# Side-chain changes in a nanobody against a DUF4258 domain-containing protein

The target is a DUF4258 domain-containing protein from Candidatus Methanoperedens nitroreducens; the sequence shown may be one domain of it. The binder is a nanobody of 114 residues. Both chains are numbered sequentially as written here, so binder numbers may differ from standard antibody schemes.

Target sequence: MDFDCSQHAEMKLKERKISKSEAEDIIKNPESVFLDIETGNLVAVGERKSRPGHRLIIVYSSGERIKLITVIDTSRMEIIKMREKRGRWVRIK

Starting binder sequence: QVQLQESGGGLVQAGGSLRLSCAASGSIDSSDVLGWYRQAPGKQREFVAISTTDDTYYAGSVKGRFTISRDNAKNTVYLQMNSLEPEDTAVYYCNVKKDYYMYWGQGTQVTVSA

Co-folded model of the target and the binder:
Amino acid sequence: MDFDCSQHAEMKLKERKISKSEAEDIIKNPESVFLDIETGNLVAVGERKSRPGHRLIIVYSSGERIKLITVIDTSRMEIIKMREKRGRWVRIK
Amino acid sequence: QVQLQESGGGLVQAGGSLRLSCAASGSIDSSDVLGWYRQAPGKQREFVAISTTDDTYYAGSVKGRFTISRDNAKNTVYLQMNSLEPEDTAVYYCNVKKDYYMYWGQGTQVTVSA
Repeated sequence: MDFDCSQHAEMKLKERKISKSEAEDIIKNPESVFLDIETGNLVAVGERKSRPGHRLIIVYSSGERIKLITVIDTSRMEIIKMREKRGRWVRIK
Repeated sequence: QVQLQESGGGLVQAGGSLRLSCAASGSIDSSDVLGWYRQAPGKQREFVAISTTDDTYYAGSVKGRFTISRDNAKNTVYLQMNSLEPEDTAVYYCNVKKDYYMYWGQGTQVTVSA
């Protein structure tokens, strides 16, 4: 899988010491997937194997190539629930 | 790569119906997520309908009037549009998410006259 990363996504990956392969693994085999209906971006969520109790939230666009937009490392799922509740994110897996 | 081609658009009077079709160049199966979006002149593209494996979602403005459906044997996605209003005038885009890729069609024009 060929990835592009936004400048913001590169910063987040470095900040949280997340490898691109970790992000790729979650995109390919996510626990859950959402569609952000305002942007058309996809949101893949999966367990961060290197940090038990944490999940990665991978925001990406999918066209000719996958582009990482941002990454969030969290142990709290309230961000996802809030976005779903407000109708912005539609669960598609 | 999946290529999508919409058809069935055109000019229709308010109160009328149209059925849009979206032909896919590859197979569509039950795990694929199907969608319709639209863009009116001078506006941002907006969500119309999404069909997942388990559920169907509609924008509030079209709920009860539009129905998304699929015929996986024909690799085709449909949008049945009933009780059309002038505000439904837009270019309608088909969308398919297969695995981790999303594919978009070129769009078909729908024009609803008063």

Every structure and every effect on binding described below was computed, not measured in a laboratory.

## The site

The target surface was largely hydrophobic. Strand residues Val33, Leu35, Leu42, Ile66, Val90 and Ile92 supplied much of it, with Ile27 on a helix and Met1 in a loop. Charged residues, including Lys28 and Lys93, lay at or near its margins.

In the starting design, CDR3 made the most contacts. Binder Lys97 lay against target Leu42 and Ile92, Tyr100 against Met1, Ile27, Lys28 and Ile66, and Tyr101 against Ile66. Met102 covered Leu35 and Leu42, and its backbone hydrogen-bonded to Ser62. Binder Val33 and Thr52 touched Ile92, Ile50 touched Leu35, Tyr57 touched Val90, and framework Phe47 touched Ile37.

Each variant below was compared with the running best, at first the starting design.

## Tyrosine 57 to tryptophan, methionine 102 to tyrosine

This variant changed one residue in CDR2 and one in CDR3. Together the changes were expected to hurt binding greatly, so the starting design was kept. Tyr57 had touched target Val90, while Met102 had covered Leu35 and Leu42 and bonded to Ser62 through its backbone. Neither replacement settled into a reliable position. The added bulk may have fitted poorly, but the pair does not show which change did the harm.

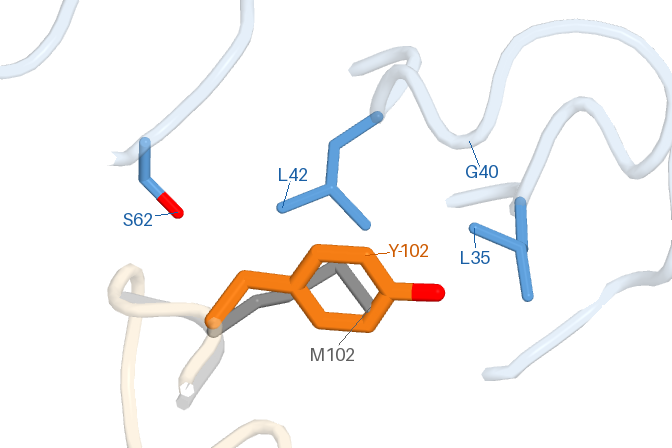
Methionine 102 to tyrosine, with the old side chain in gray, the new one in orange and target residues Leu35, Gly40, Leu42 and Ser62 in blue. Each close-up shows one of several predicted models, with close polar atoms joined by dashes; the text follows the consensus of the predictions, so the two can differ.

## Isoleucine 50 to glutamine

This CDR2 change was computed to be unfavorable, and the running best stayed as it was. Ile50 had rested on target Leu35; Gln50 had no dependable placement there. A likely reason is that a polar amide was a poor partner for a hydrophobic leucine.

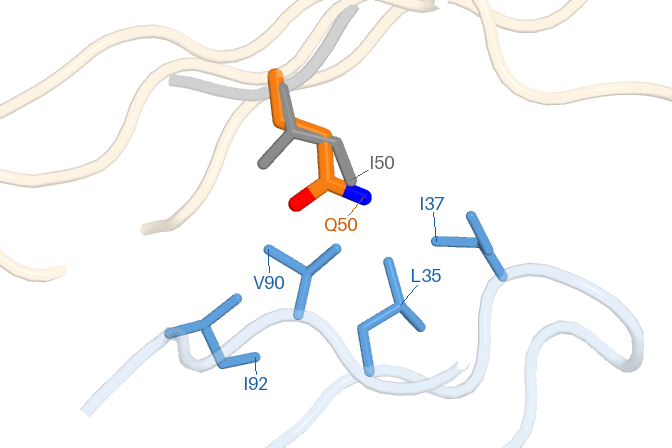
Isoleucine 50 to glutamine, laid onto the earlier design's pose, near target Leu35, Ile37, Val90 and Ile92.

## Tyrosine 101 to phenylalanine

Removing this CDR3 hydroxyl was expected to make little difference, and the change was not carried forward. Both Tyr101 and Phe101 lay against target Ile66. The shared aromatic ring probably mattered more here than the hydroxyl.

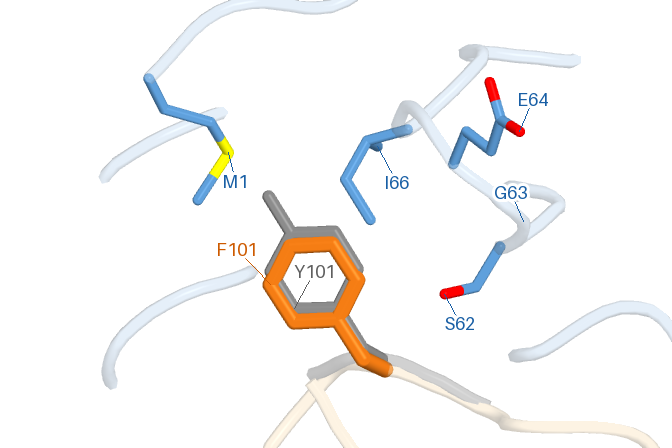
Tyrosine 101 to phenylalanine, near target Met1, Ser62, Gly63, Glu64 and Ile66.

## Lysine 97 to phenylalanine, tyrosine 100 to isoleucine, tyrosine 101 to phenylalanine

These three CDR3 changes were together expected to help greatly, and the variant became the running best. Phe97 kept the contacts with target Leu42 and Ile92 and added Lys93. Ile100 kept Ile27 and Ile66, gave up Met1 and Lys28, and gained a backbone hydrogen bond to Tyr60. Phe101 stayed on Ile66, while binder Ile50 lost Leu35.

Because the change at 101 had made little difference alone, the gain more likely came from 97, 100 or both. Replacing a charged lysine with an aromatic ring plausibly suited this hydrophobic surface, but the two positions were not separated.

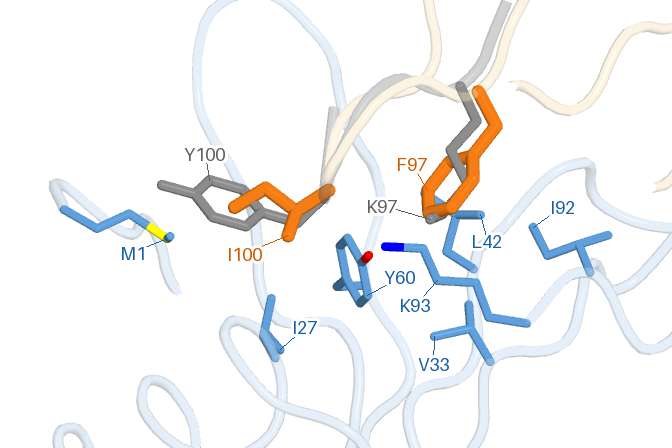
Lysine 97 to phenylalanine and tyrosine 100 to isoleucine, near target Met1, Ile27, Val33, Leu42, Tyr60, Ile92 and Lys93.

## Phenylalanine 97 to methionine

This CDR3 change was computed to be highly unfavorable, and Phe97 was retained. Met97 still touched target Leu42 and Ile92 but lost Lys93. Nearby, the backbone hydrogen bond of Ile100 moved from Tyr60 to Ser62, Met102 exchanged Leu35 for Ser62, and Ile50 regained Leu35. Methionine is hydrophobic too, so the loss of the aromatic ring may have been what counted.

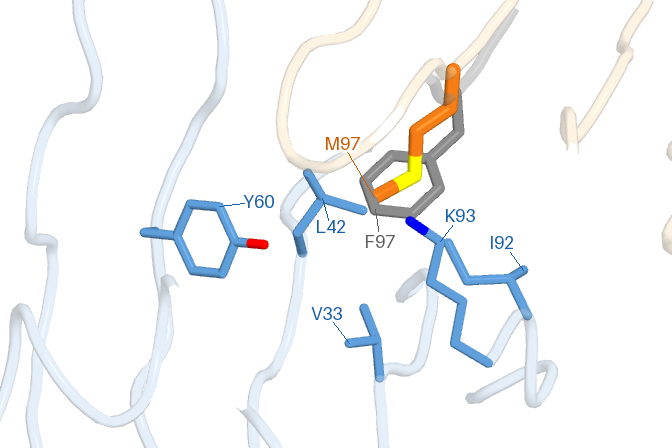
Phenylalanine 97 to methionine, near target Val33, Leu42, Tyr60, Ile92 and Lys93.

## Phenylalanine 101 to histidine

Here the predicted effect was close to nil, and the running best was unchanged. His101 kept the contact with target Ile66, although Met102 nearby lost Leu35. Like tyrosine and phenylalanine, histidine offers an aromatic ring, which may be why the position accepted it.

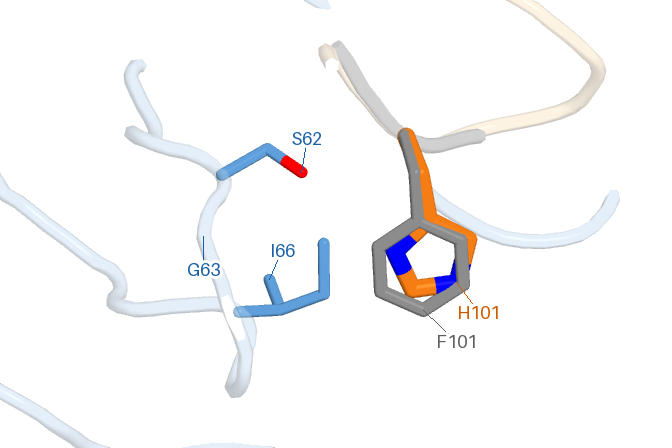
Phenylalanine 101 to histidine, near target Ser62, Gly63 and Ile66.

## Valine 33 to alanine, isoleucine 50 to valine

This variant shortened one side chain in CDR1 and one in CDR2. The pair was expected to help, and both changes were carried forward. Ala33 kept the contact with target Ile92. Ile50 had made only marginal contact with Leu35, Val90 and Ile92, and Val50 retained just a slight touch on Val90. Phe97 gained Val33, while Met102 lost Leu35. Less bulk may have let Phe97 settle better, but the changes cannot be credited separately.

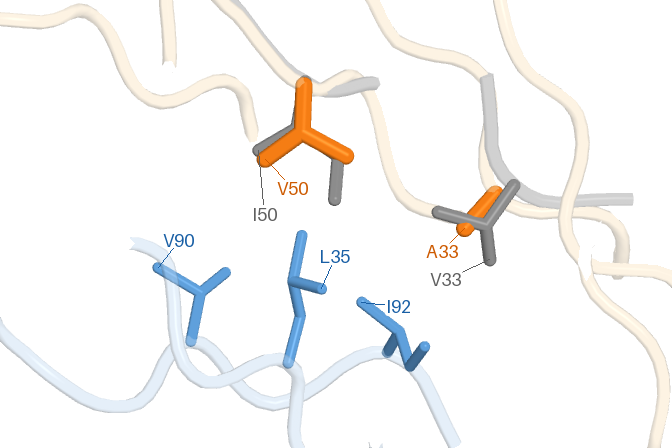
Valine 33 to alanine and isoleucine 50 to valine, near target Leu35, Val90 and Ile92.

## Aspartate 99 to valine

This CDR3 change was computed to be unfavorable, so Asp99 remained. Its backbone had hydrogen-bonded to target Lys93; Val99 lost that bond and only grazed the lysine. Losing a negative charge beside a positively charged residue may also have contributed.

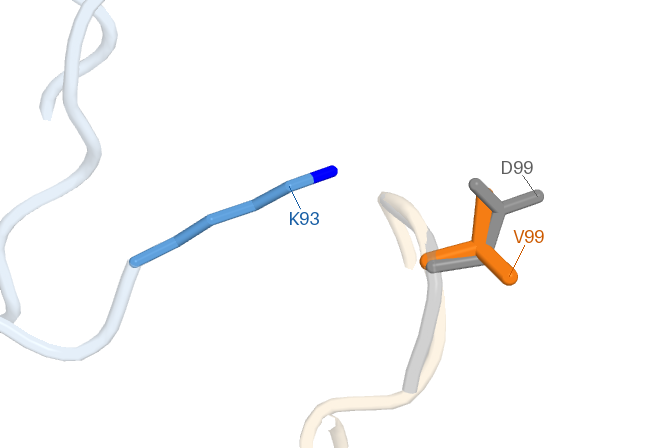
Aspartate 99 to valine, near target Lys93.

## Threonine 52 to isoleucine

This CDR2 change was expected to hurt greatly and was not kept. Yet Thr52 and Ile52 both lay against target Ile92, and no other contact shifted. The contacts therefore do not explain the size of the loss.

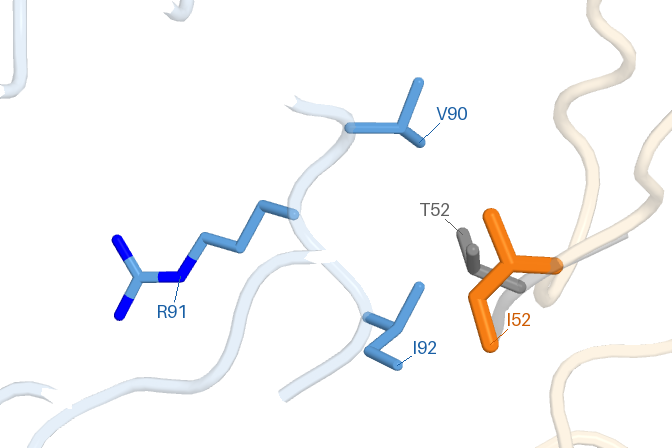
Threonine 52 to isoleucine, near target Val90, Arg91 and Ile92.

## Phenylalanine 97 to isoleucine

At this CDR3 position, isoleucine was computed to be unfavorable, and phenylalanine stayed. Ile97 held target Leu42 and Ile92 and gained Leu35, but lost Val33 and Lys93. Val50 picked up Leu35 and Val90, while Thr52 let go of Ile92. As with methionine, a hydrophobic side chain without an aromatic ring appeared to be an inadequate substitute.

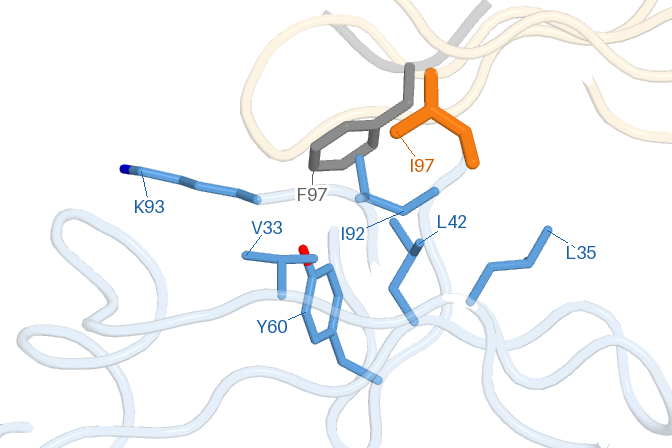
Phenylalanine 97 to isoleucine, near target Val33, Leu35, Leu42, Tyr60, Ile92 and Lys93.

## Valine 50 to serine

This CDR2 change was expected to help, and Ser50 entered the running best. Val50 had only brushed target Val90, and Ser50 made no lasting contact at all. Its neighbors rearranged: framework Tyr37 gained Leu35 and Ile37, and Phe47 moved from Ile37 to Val90, where Tyr57 lost its contact. The smaller side chain may have made room for this shift.

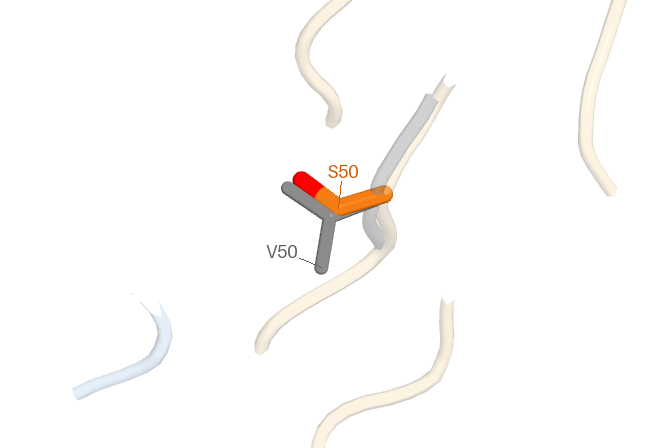
Valine 50 to serine, with the old binder laid onto the new pose; no target residue is close enough to be drawn.

## Serine 31 to phenylalanine, isoleucine 100 to arginine, phenylalanine 101 to isoleucine

One CDR1 change was combined with two in CDR3. The combination was computed to be highly unfavorable, and none of it was kept. Ser31 had no steady target contact. Ile100 had covered Met1, Phe3, Ile27 and Ile66, with a backbone hydrogen bond to Tyr60, and Phe101 had touched Ser62 and Ile66. None of the three new residues found a trustworthy position. Placing a charged arginine in that hydrophobic patch is a plausible cause, but the changes were not tested apart.

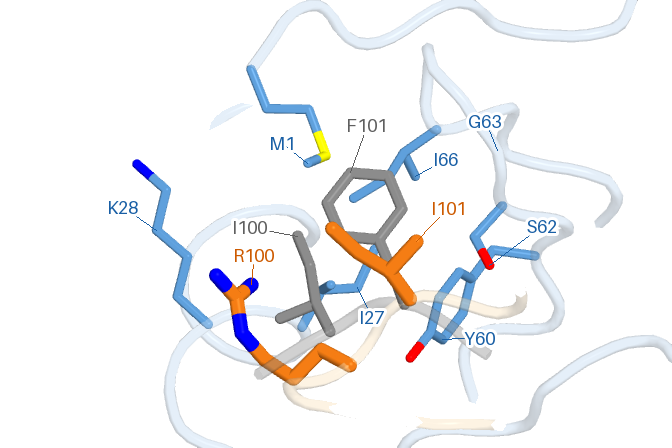
Isoleucine 100 to arginine and phenylalanine 101 to isoleucine, near target Met1, Ile27, Lys28, Tyr60, Ser62, Gly63 and Ile66.

## Phenylalanine 97 to glutamate

This CDR3 change was expected to hurt greatly, and the running best did not move. Phe97 had rested on target Val33, Leu42 and Ile92, whereas Glu97 had no reliable placement. A negative charge probably suited those hydrophobic neighbors badly, even with Lys93 nearby.

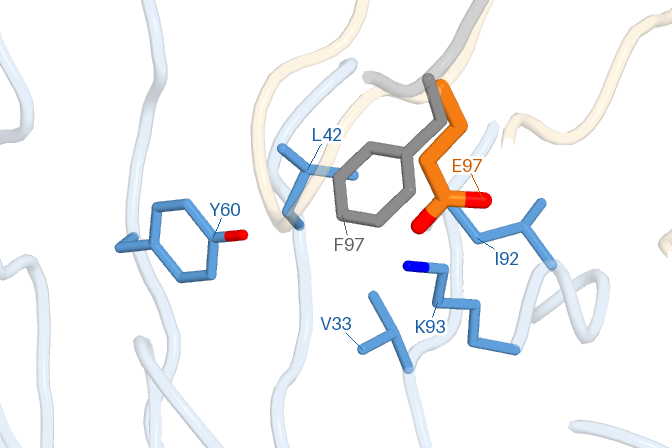
Phenylalanine 97 to glutamate, laid onto the earlier design's pose, near target Val33, Leu42, Tyr60, Ile92 and Lys93.

## Leucine 34 to valine

This CDR1 change was computed to be neutral, and Leu34 was kept. Neither side chain made steady contact with the target, which fits the lack of effect.

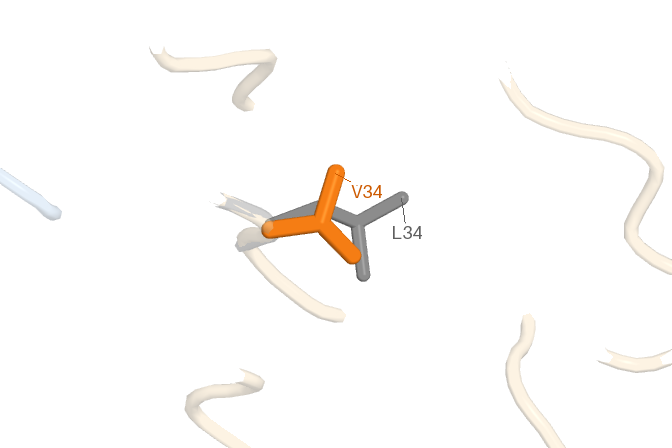
Leucine 34 to valine; no target residue is close enough to be drawn.

## Methionine 102 to leucine

Little effect was expected from this CDR3 change, and methionine was left in place. Leu102 preserved the contacts with target Leu35 and Leu42 and the backbone hydrogen bond to Ser62. The two side chains are similar in size and both hydrophobic, a likely reason for the close match.

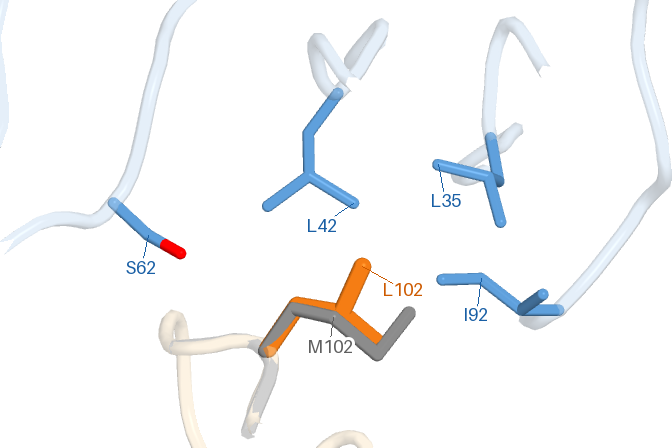
Methionine 102 to leucine, near target Leu35, Leu42, Ser62 and Ile92.

## Phenylalanine 97 to aspartate

This CDR3 change was computed to be highly unfavorable, and Phe97 stayed. Asp97 had no dependable position where Phe97 had met target Val33, Leu42 and Ile92. As with glutamate, the charge was probably out of place among hydrophobic residues.

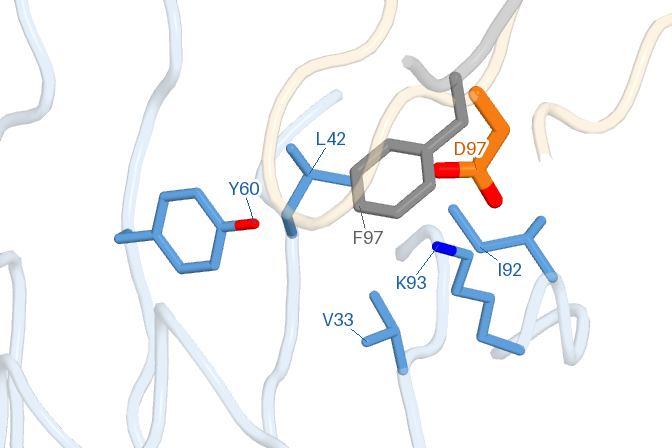
Phenylalanine 97 to aspartate, laid onto the earlier design's pose, near target Val33, Leu42, Tyr60, Ile92 and Lys93.

## Threonine 52 to leucine

This CDR2 change was expected to help, and Leu52 was carried forward. Thr52 had only skimmed target Ile92 in the running best; Leu52 lay firmly against it. A larger hydrophobic side chain plausibly suited isoleucine, although that does not explain why isoleucine at 52 had fared so poorly when residue 50 was still valine.

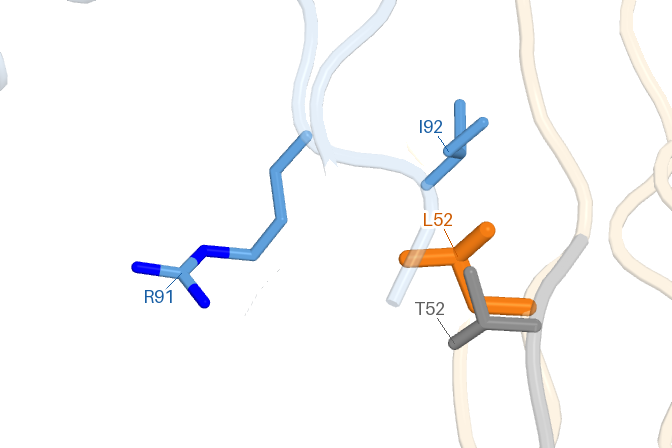
Threonine 52 to leucine, near target Arg91 and Ile92.

## The final design

The last variant was the overall best, and was expected to bind far better than the starting design. It carried alanine 33, serine 50, leucine 52, phenylalanine 97, isoleucine 100 and phenylalanine 101.

Final binder sequence: QVQLQESGGGLVQAGGSLRLSCAASGSIDSSDALGWYRQAPGKQREFVASSLTDDTYYAGSVKGRFTISRDNAKNTVYLQMNSLEPEDTAVYYCNVFKDIFMYWGQGTQVTVSA

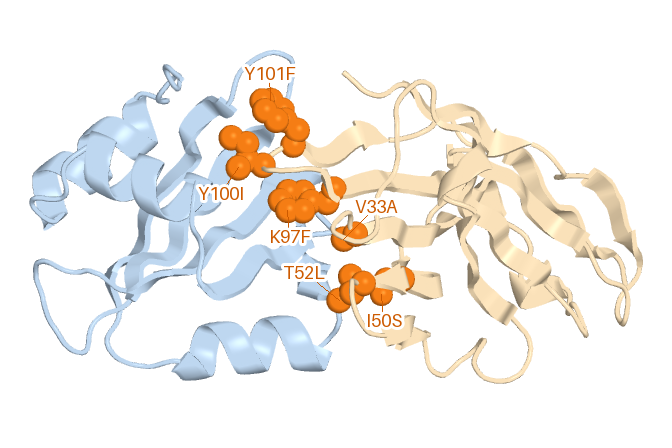
The whole final complex, with the target in pale blue, the binder in pale orange and the side chains that differ from the start as orange spheres.

## What this target wants from a binder

The predictions favored a hydrophobic CDR3 supported by a closely fitted CDR2. Position 97 was the most thoroughly tested: phenylalanine, set against target Val33, Leu42 and Ile92, outperformed methionine, isoleucine, glutamate and aspartate. An aromatic ring is favored there, and acidic residues are best avoided.

Position 100 faced Met1, Phe3, Ile27 and Ile66. Isoleucine suited it in the final design, and arginine looks risky, though both were tested only in combinations. Position 101 accepted tyrosine, phenylalanine or histidine. At 102, methionine and leucine were equivalent over Leu35 and Leu42; tyrosine is doubtful, having failed only alongside another change. Aspartate is favored over valine at 99, beside Lys93.

In CDR2, position 50 favored a small side chain: serine improved on valine, while glutamine was worse than isoleucine. Leucine at 52 is favored against Ile92, but isoleucine is not a safe substitute. Alanine at 33 came with a helpful pair, so its own share remains unknown.